Scientist: A tryptophan sits among the helices of our target, ExiS from Metamycoplasma, on a face rich in lysine and arginine. A 74-residue minibinder lies across it.

The target sequence is: MPTWKELKINIKSLLHKNNPKTFKIWKSKFQDIFLSRLKHWMKKENIDFKLISKYYEVLFYWSFINYRREMQLKEFLKSKGFLVSFSNLKLDAIFKVDLIAIKENQKLYVQLKNRFVNFSISDRKKLIHFANIRNSIPLLVTKQKNTYSFWNLISEEEFNF

The starting binder is: MKTDLSLSDFSPEEAELIKSLAEATSAAVVVLRDAFADNRDDLDGDAQDFLEDASEKLIAVRNFLQDVVKNGEQ

The two are predicted to dock like this:
């Protein structure tokens, strides 16, 4: 997979800046420039253009879906009284942090996954390590049947609000 | 889900069927993927979870069929 730097476009930054509510809006603003940058990179790297749909889905489509998932979780945590911010590229890449939530004496470093098993043991250790040195709580959050599960990776139990 | 299967592993009739399924599945992916993403936030959480999973599975099937076709061109 190319980096945002290799593509000369940062899809994650554009999602956060523009906060598109629907995929139709997202496509109308950014699909053409994204496809132009993707095709340029694929040509430069001698990648078969028959693969373009696979790159499009990972980089453009699923990025939008993941942004909406994270925004939905952010609003839920805000409704619980937390000050919530999105992670940055370094914290996400190295320590697997999607969201940061702060309320009084609590600081949460949050990873959002569809399934608990989709967060590898190696990545769990990275998140746990980072939260430990910051005296904070590493949460793995999953969503099933319109209900979030907030799993504390250090205490190995459900986090209660 | 990568496969080593190729169109050359199949009879000419089977190979044409696989090509047709790859095309039909690719069209279905676009319709489902885009309709879901356009309406996602208006769906209840159970519908969101179901359609996200369905989208992933349909995309995986499309990718599998496209890989079989691509391997036959190599």
């Amino acid at each position: 997979m190319p980096t945002w730097k290799e593509l000369k476009i940062n899809i994650k930054s554009l999602l956060h800046k523009n906060n598109p509510k629907t995929f139709k809006i997202w496509k109308s603003k950014f699909q053409d420039i994204f496809l132009s940058r993707l095709k340029h990179w694929m040509k430069k790297e001698n990648i078969d253009f028959k693969l373009i749909s696979k790159y499009y889905e990972v980089l453009f489509y699923w990025s939008f879906i993941n942004y909406r998932r994270e925004m939905q979780l952010k609003e839920f945590l805000k409704s619980k009284g937390f000050l919530v911010s999105f992670s940055n590229l370094k914290l996400d890449a190295i320590f697997k942090v999607d969201l940061i939530a702060i309320k009084e004496n609590q600081k949460l470093y949050v990873q959002l996954k569809n399934r608990f098993v989709n967060f590898s043991i190696s990545d769990r250790k990275k998140l746990i390590h980072f939260a430990n040195i910051r005296n904070s709580i590493p949460l793995l959050v999953t969503k099933q049947k319109n209900t979030y599960s907030f799993w504390n990776l250090i205490s190995e139990e459900e986090f209660n609000f | 889900m990568k496969t080593d299967l190729s169109l050359s592993d199949f009879s000419p009739e089977e190979a044409e069927l696989i090509k047709s399924l790859a095309e039909a599945t690719s069209a279905a992916v676009v319709v489902l993927r885009d309709a879901f993403a356009d309406n996602r936030d208006d769906l209840d959480g159970d519908a969101q979870d179901f359609l996200e999973d369905a989208s992933e599975k349909l995309i995986a099937v499309r990718n599998f069929l496209q890989d079989v076709v691509k391997n036959g061109e190599q």

How do they meet?

Colleague: Every structure and binding effect here is predicted, and none is measured. That tryptophan is the target's W62. The binder's first helix lies against target F23, Y61, F64 and I65, while its second crosses W62 and runs on toward K54. Each mutant is built on the best design so far, the reference, and compared with it.

Scientist: Can R62F in the binder be regarded as beneficial for engaging the target?

Colleague: No, it is predicted to be detrimental. R62, on the second helix, forms a salt bridge with target E57. Phenylalanine has no charge to offer that glutamate, which may explain the loss, though the mutant cannot be placed reliably on the target.

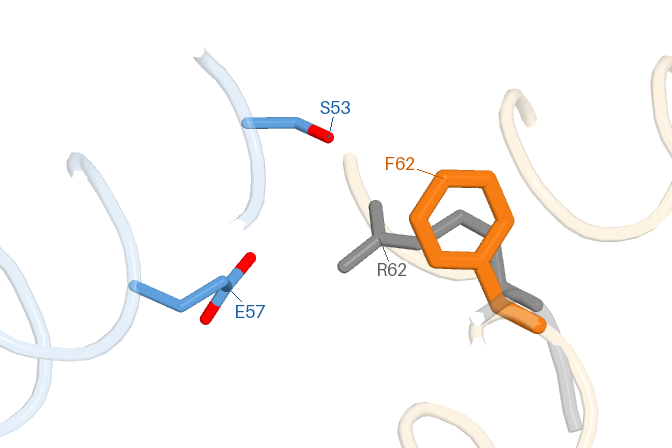
Binder substitution R62F, with the old side chain gray, the new one orange, and target S53 and E57 blue. The close-ups each come from a single predicted structure, whose polar contacts are dashed; the text follows the consensus of the predictions, so the two can differ.

Scientist: Should D53Q go into the affinity-maturation round?

Colleague: It is optional, as predicted binding seems unaffected. Either side chain at this second-helix position only grazes target R115. Binder G45 and D46 gain hydrogen bonds to the target's loop at N146 and K145, without evident benefit, so D53 stays.

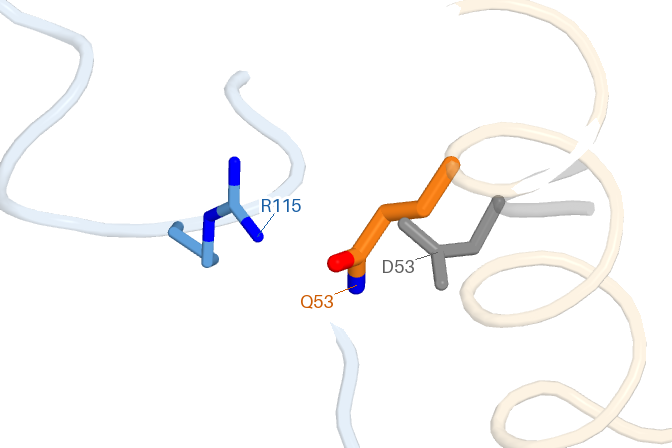
D53Q beside target R115.

Scientist: Does D41G bring about stronger binding than the reference's?

Colleague: No, modelled binding weakens. D41, on the first helix, pairs with target R68. Glycine removes that salt bridge and tends to loosen helices. Either could matter, and the mutant has no dependable pose to tell them apart.

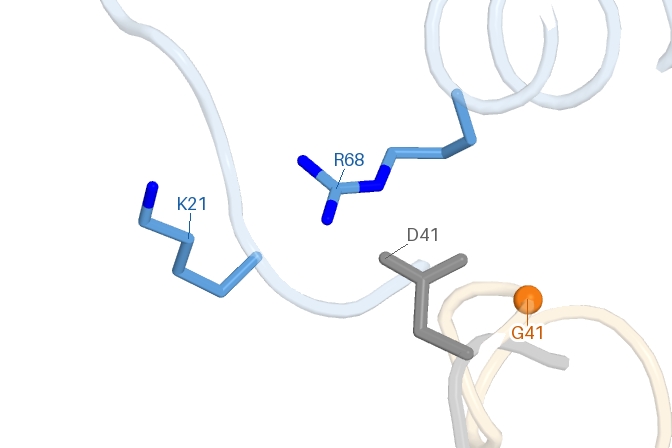
D41G with target K21 and R68.

Scientist: Is Q48Y beneficial for engagement?

Colleague: No, it is computed to be harmful. Q48, on the second helix, only brushes target Q72 and K143, so lost contacts hardly explain it. A bulky ring may not fit there, but the mutant's placement is uncertain.

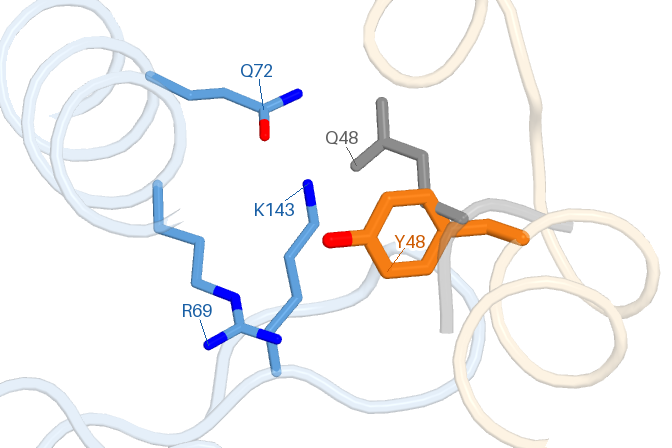
Q48Y among target R69, Q72 and K143.

Scientist: Does R33Y belong in the maturation round?

Colleague: No, it is expected to undermine binding. From the first helix, R33 rests against target Y56 and Y61, forms a salt bridge with E57 and makes a backbone hydrogen bond to Y61. Tyrosine presumably cannot match arginine's combination of reach and charge, and no convincing bound arrangement emerges.

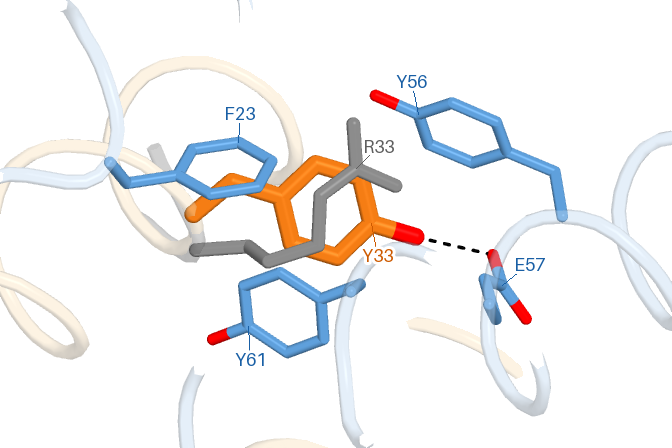
R33Y with target F23, Y56, E57 and Y61.

Scientist: Does S55V give stronger binding than the reference?

Colleague: Yes, far stronger binding is predicted. The small, polar serine on the second helix scarcely reaches target Y61 and W62, whereas valine settles against W62. Its methyl groups probably give the indole ring the nonpolar cover that serine cannot. Binder R33 also gains packing against target E57, and binder D38 a hydrogen bond to the backbone of target F23. This mutant becomes the reference.

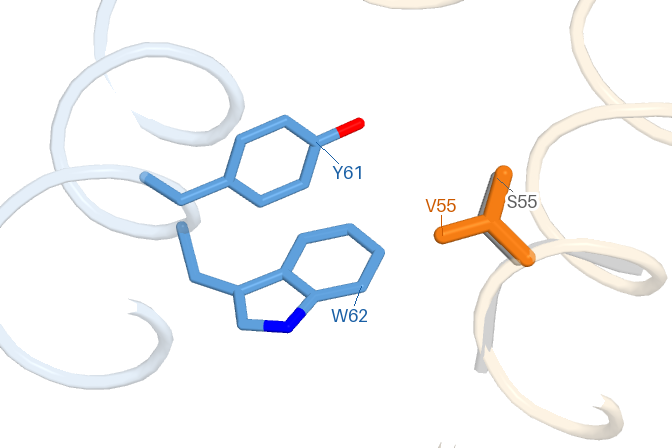
S55V beside target Y61 and W62.

Scientist: Can K70L be counted as beneficial?

Colleague: Yes, it is predicted to help. K70, late in the second helix, makes only glancing contact with target L51. Leucine lies against both L51 and K50, plausibly matching the target's leucine and the hydrocarbon stem of its lysine while removing a positive charge near that lysine. The reference now carries S55V and K70L.

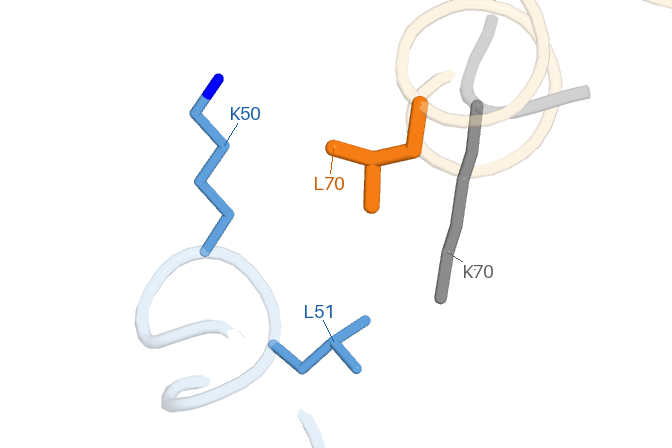
K70L next to target K50 and L51.

Scientist: Should I59L go forward into maturation?

Colleague: No, it seems to undermine binding in the prediction. Both isomers sit against target E57 and W62 from the second helix, and binder Q48 even gains a hydrogen bond to target K143. The contacts don't explain the loss, though isoleucine's branching may fit better beside the ring.

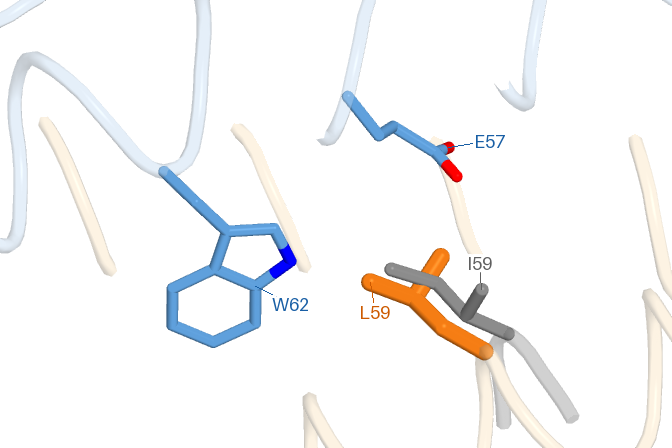
I59L with target E57 and W62.

Scientist: Does D38N strengthen binding?

Colleague: No, computed binding matches the reference. D38, on the first helix, hydrogen-bonds to the backbone of target F23 and K24 and leans on K24. Asparagine retains only the bond to K24, suggesting that the negative charge is dispensable. The reference keeps D38.

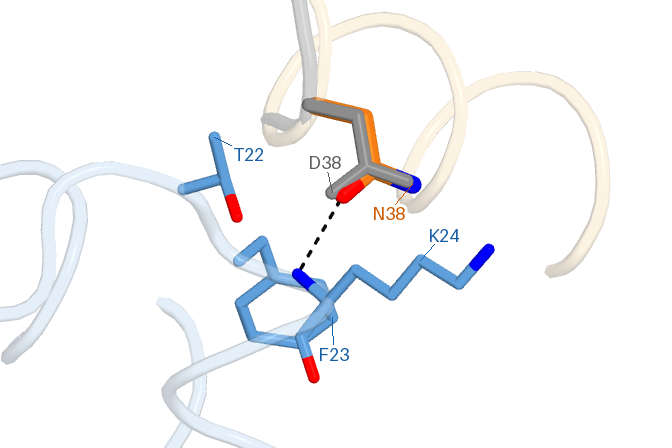
D38N near target T22, F23 and K24.

Scientist: Can A37V be regarded as good for engagement?

Colleague: No, it is predicted to be highly detrimental. A37, on the first helix, nestles among target F23, Y61 and F64. Valine touches the same rings, but binder D34 loses target F23 and its salt bridge with K27, and binder F36 loses I65. The added bulk probably displaces the helix. Binder R40 also nears the like-charged target R68, and a new salt bridge from binder D53 to target R115 does not compensate.

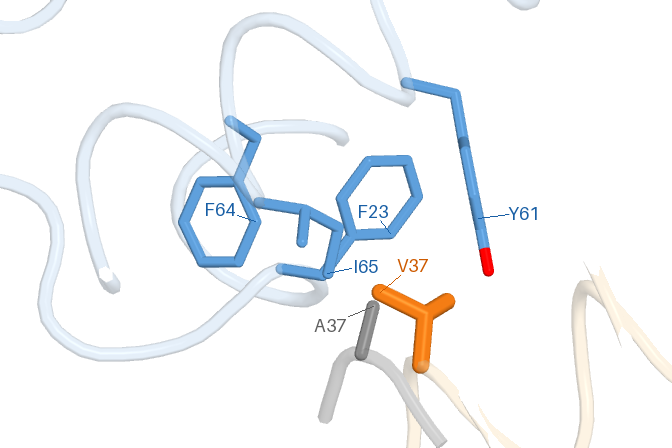
A37V among target F23, Y61, F64 and I65.

Scientist: Should the maturation round include D49L?

Colleague: No, modelled binding suffers. D49, on the second helix, skims target Q144, K145 and N146, while leucine rests on K143. Binder G45, D46 and E52 gain contacts too, so the loss has no obvious structural cause. An acid may simply suit this lysine-rich edge better.

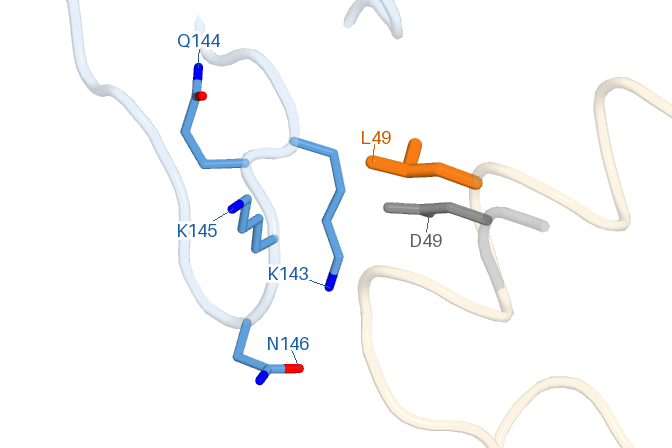
D49L alongside target K143, Q144, K145 and N146.

Scientist: Does F36M bring tighter binding than the reference's?

Colleague: No, predicted binding weakens greatly. F36, on the first helix, presses against target I65, whereas methionine hardly reaches I65 or Y61. Binder D34, A37 and R40 also lose their packing against target F23, F64 and R69, respectively. The broad, rigid ring seems to seat this whole stretch better than a flexible chain does.

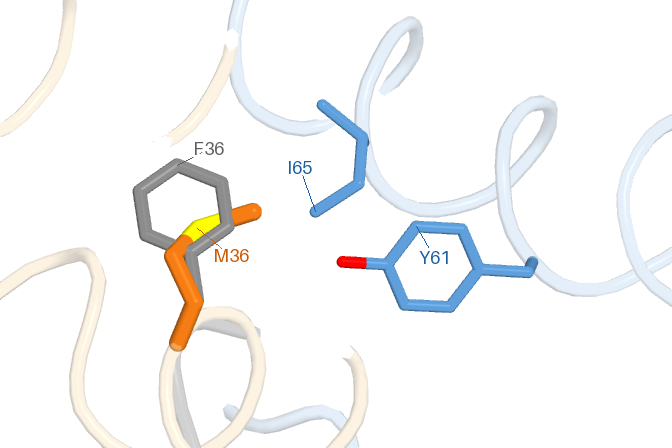
F36M with target Y61 and I65.

Scientist: Is E56K beneficial for engaging the target?

Colleague: Yes, a benefit is predicted. Glutamate and lysine both lie against target W62 from the second helix. Binder E52 gains a hydrogen bond to target N114 and binder D46 contacts K145, while binder R40 loses its packing against target R68. Lysine may interact favorably with the indole ring or ease repulsion among the binder's acids, though neither is established. E56K joins the reference.

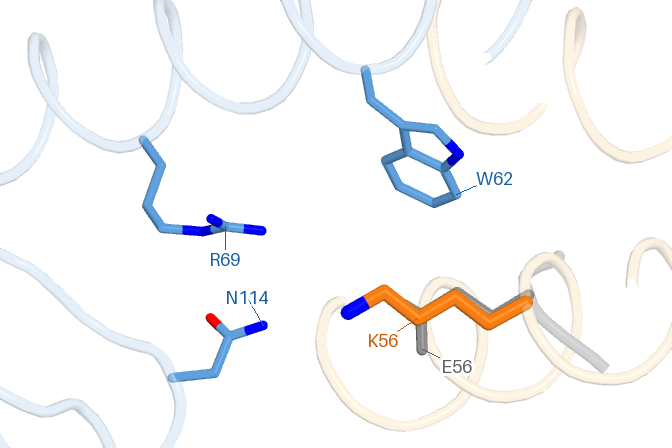
E56K with target W62, R69 and N114.

Scientist: Should A37I enter the maturation round?

Colleague: No, it is expected to weaken binding. Isoleucine keeps alanine's aromatic neighbors and adds target I65. However, binder D34 loses target F23 and K27, and binder D38 loses its bond to the F23 backbone. As with valine, the larger side chain appears to push its neighbors off the target.

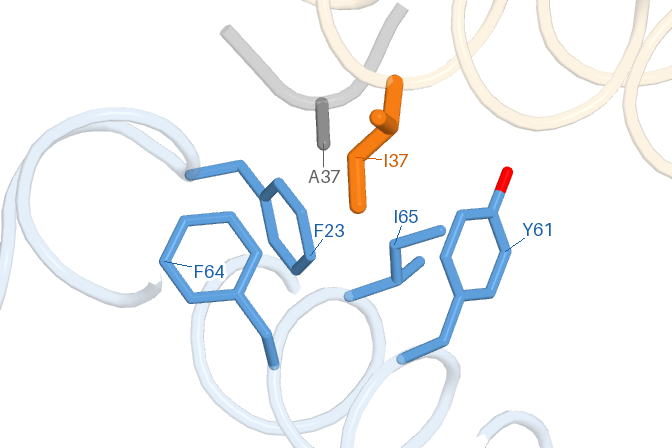
A37I among target F23, Y61, F64 and I65.

Scientist: Does R62K result in stronger binding?

Colleague: No, modelled binding is about level with the reference. Lysine preserves the salt bridge with target E57 and adds a hydrogen bond to target S53, while binder R33 loses its packing against E57. Taken with R62F, this suggests that positive charge matters more here than exact shape. R62 stays.

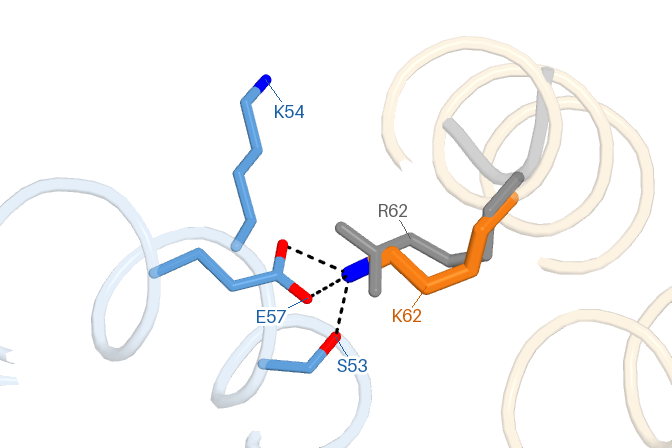
R62K near target S53, K54 and E57.

Scientist: Can A37R be considered beneficial?

Colleague: No, it is computed to be severely detrimental. Alanine fits against target F23, Y61 and F64, and arginine would probably force a long, charged chain into that tight aromatic patch. The mutant yields no trustworthy pose, so its contacts are unknown.

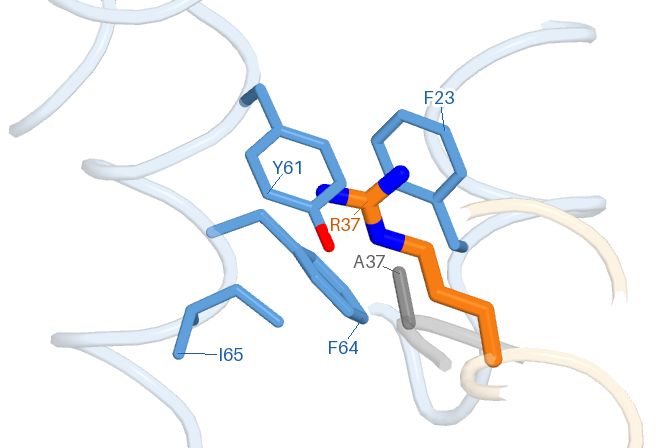
A37R laid onto the earlier design's pose, with target F23, Y61, F64 and I65.

Scientist: Should D38E go into maturation?

Colleague: It is optional, with predicted binding essentially unchanged. Glutamate gives up the bond to the target's F23 backbone, keeps the one to K24 and rests against that lysine, while binder A37 loses touch with target F64. Aspartate, asparagine and glutamate all reach the K24 backbone, which may be enough. D38 is retained.

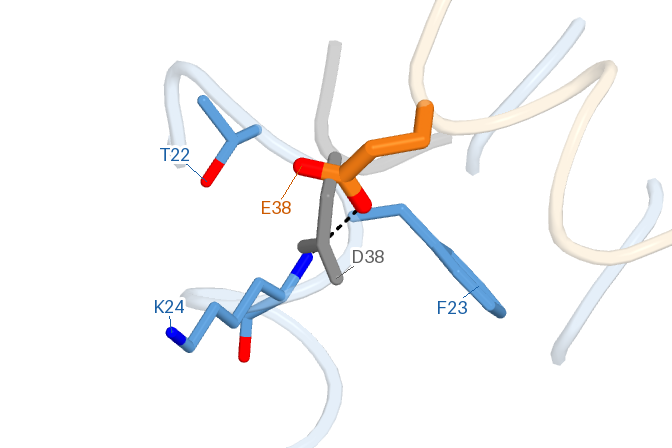
D38E near target T22, F23 and K24.

Scientist: Does R33V bind more strongly than the reference?

Colleague: No, far weaker binding is predicted. Valine is short and uncharged, so it presumably can neither span target Y56, E57 and Y61 nor pair with E57 as arginine does. As with tyrosine here, how the mutant would sit is unresolved.

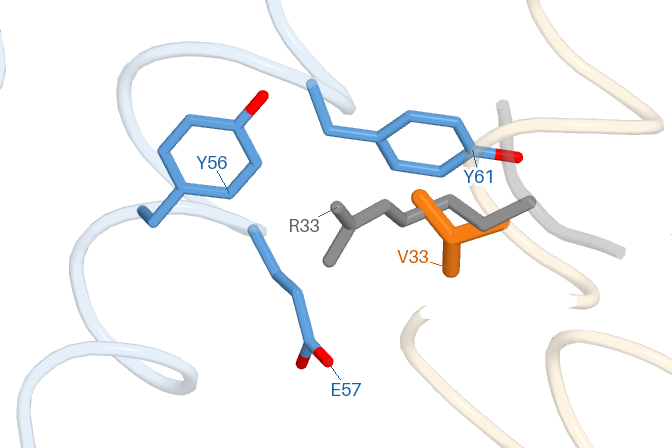
R33V with target Y56, E57 and Y61.

Scientist: Can A37F be regarded as beneficial for engagement?

Colleague: No, the predicted harm is large. Phenylalanine keeps target F23 and Y61 but trades F64 for W62 and I65. Binder R33 loses target Y56 and its hydrogen bond to Y61, and binder D34 loses F23. New contacts from binder D34 to target Y61, and from binder D38 to target K24 and K27, suggest a helix shifted into a poorer seat.

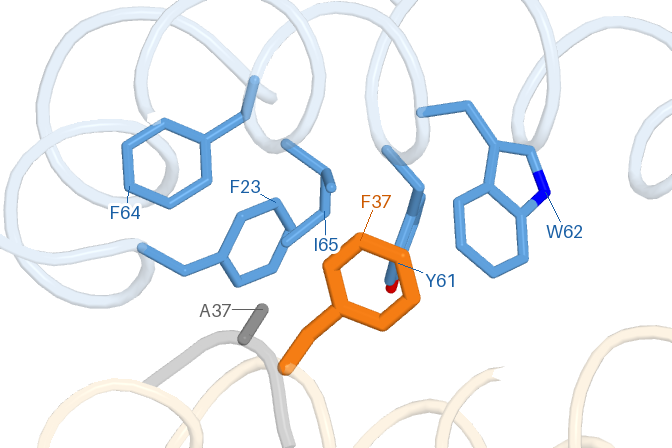
A37F among target F23, Y61, W62, F64 and I65.

Scientist: Which design ranks best overall?

Colleague: The one carrying S55V, K70L and E56K. It is predicted to bind far better than the start, and its interface is modelled with confidence.

Its sequence is: MKTDLSLSDFSPEEAELIKSLAEATSAAVVVLRDAFADNRDDLDGDAQDFLEDAVKKLIAVRNFLQDVVLNGEQ

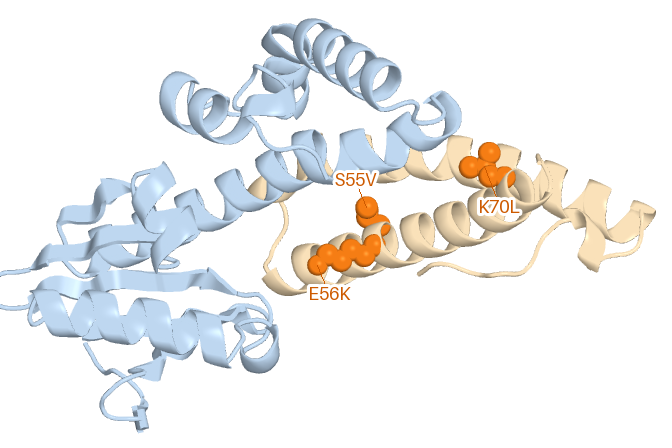
The whole final complex, with the target pale blue, the binder pale orange and the side chains changed by S55V, E56K and K70L as orange spheres.

Scientist: So what does this target want from a binder?

Colleague: The predictions favor close cover of target W62 by the second helix, with a compact hydrophobe at binder position 55, lysine over glutamate at 56 and isoleucine over leucine at 59. Farther along, they favor a positive charge at binder position 62 for target E57, and leucine at 70 for target K50 and L51.

On the first helix, they favor arginine at 33 to span target Y56, E57 and Y61, phenylalanine at 36 against target I65, and aspartate at 41 opposite target R68. Binder position 37 does best as alanine, since every larger residue tried there ranks lower. Binder D34, E52 and D67 form salt bridges with target K27, R69 and K54, though no mutant tests them directly.

Binder positions 38 and 53 tolerate the polar alternatives tried. What the predictions disfavor is bulk at 37, tyrosine at 48 or leucine at 49 along the polar edge, and uncharged replacements for the salt-bridging residues at 33, 41 and 62.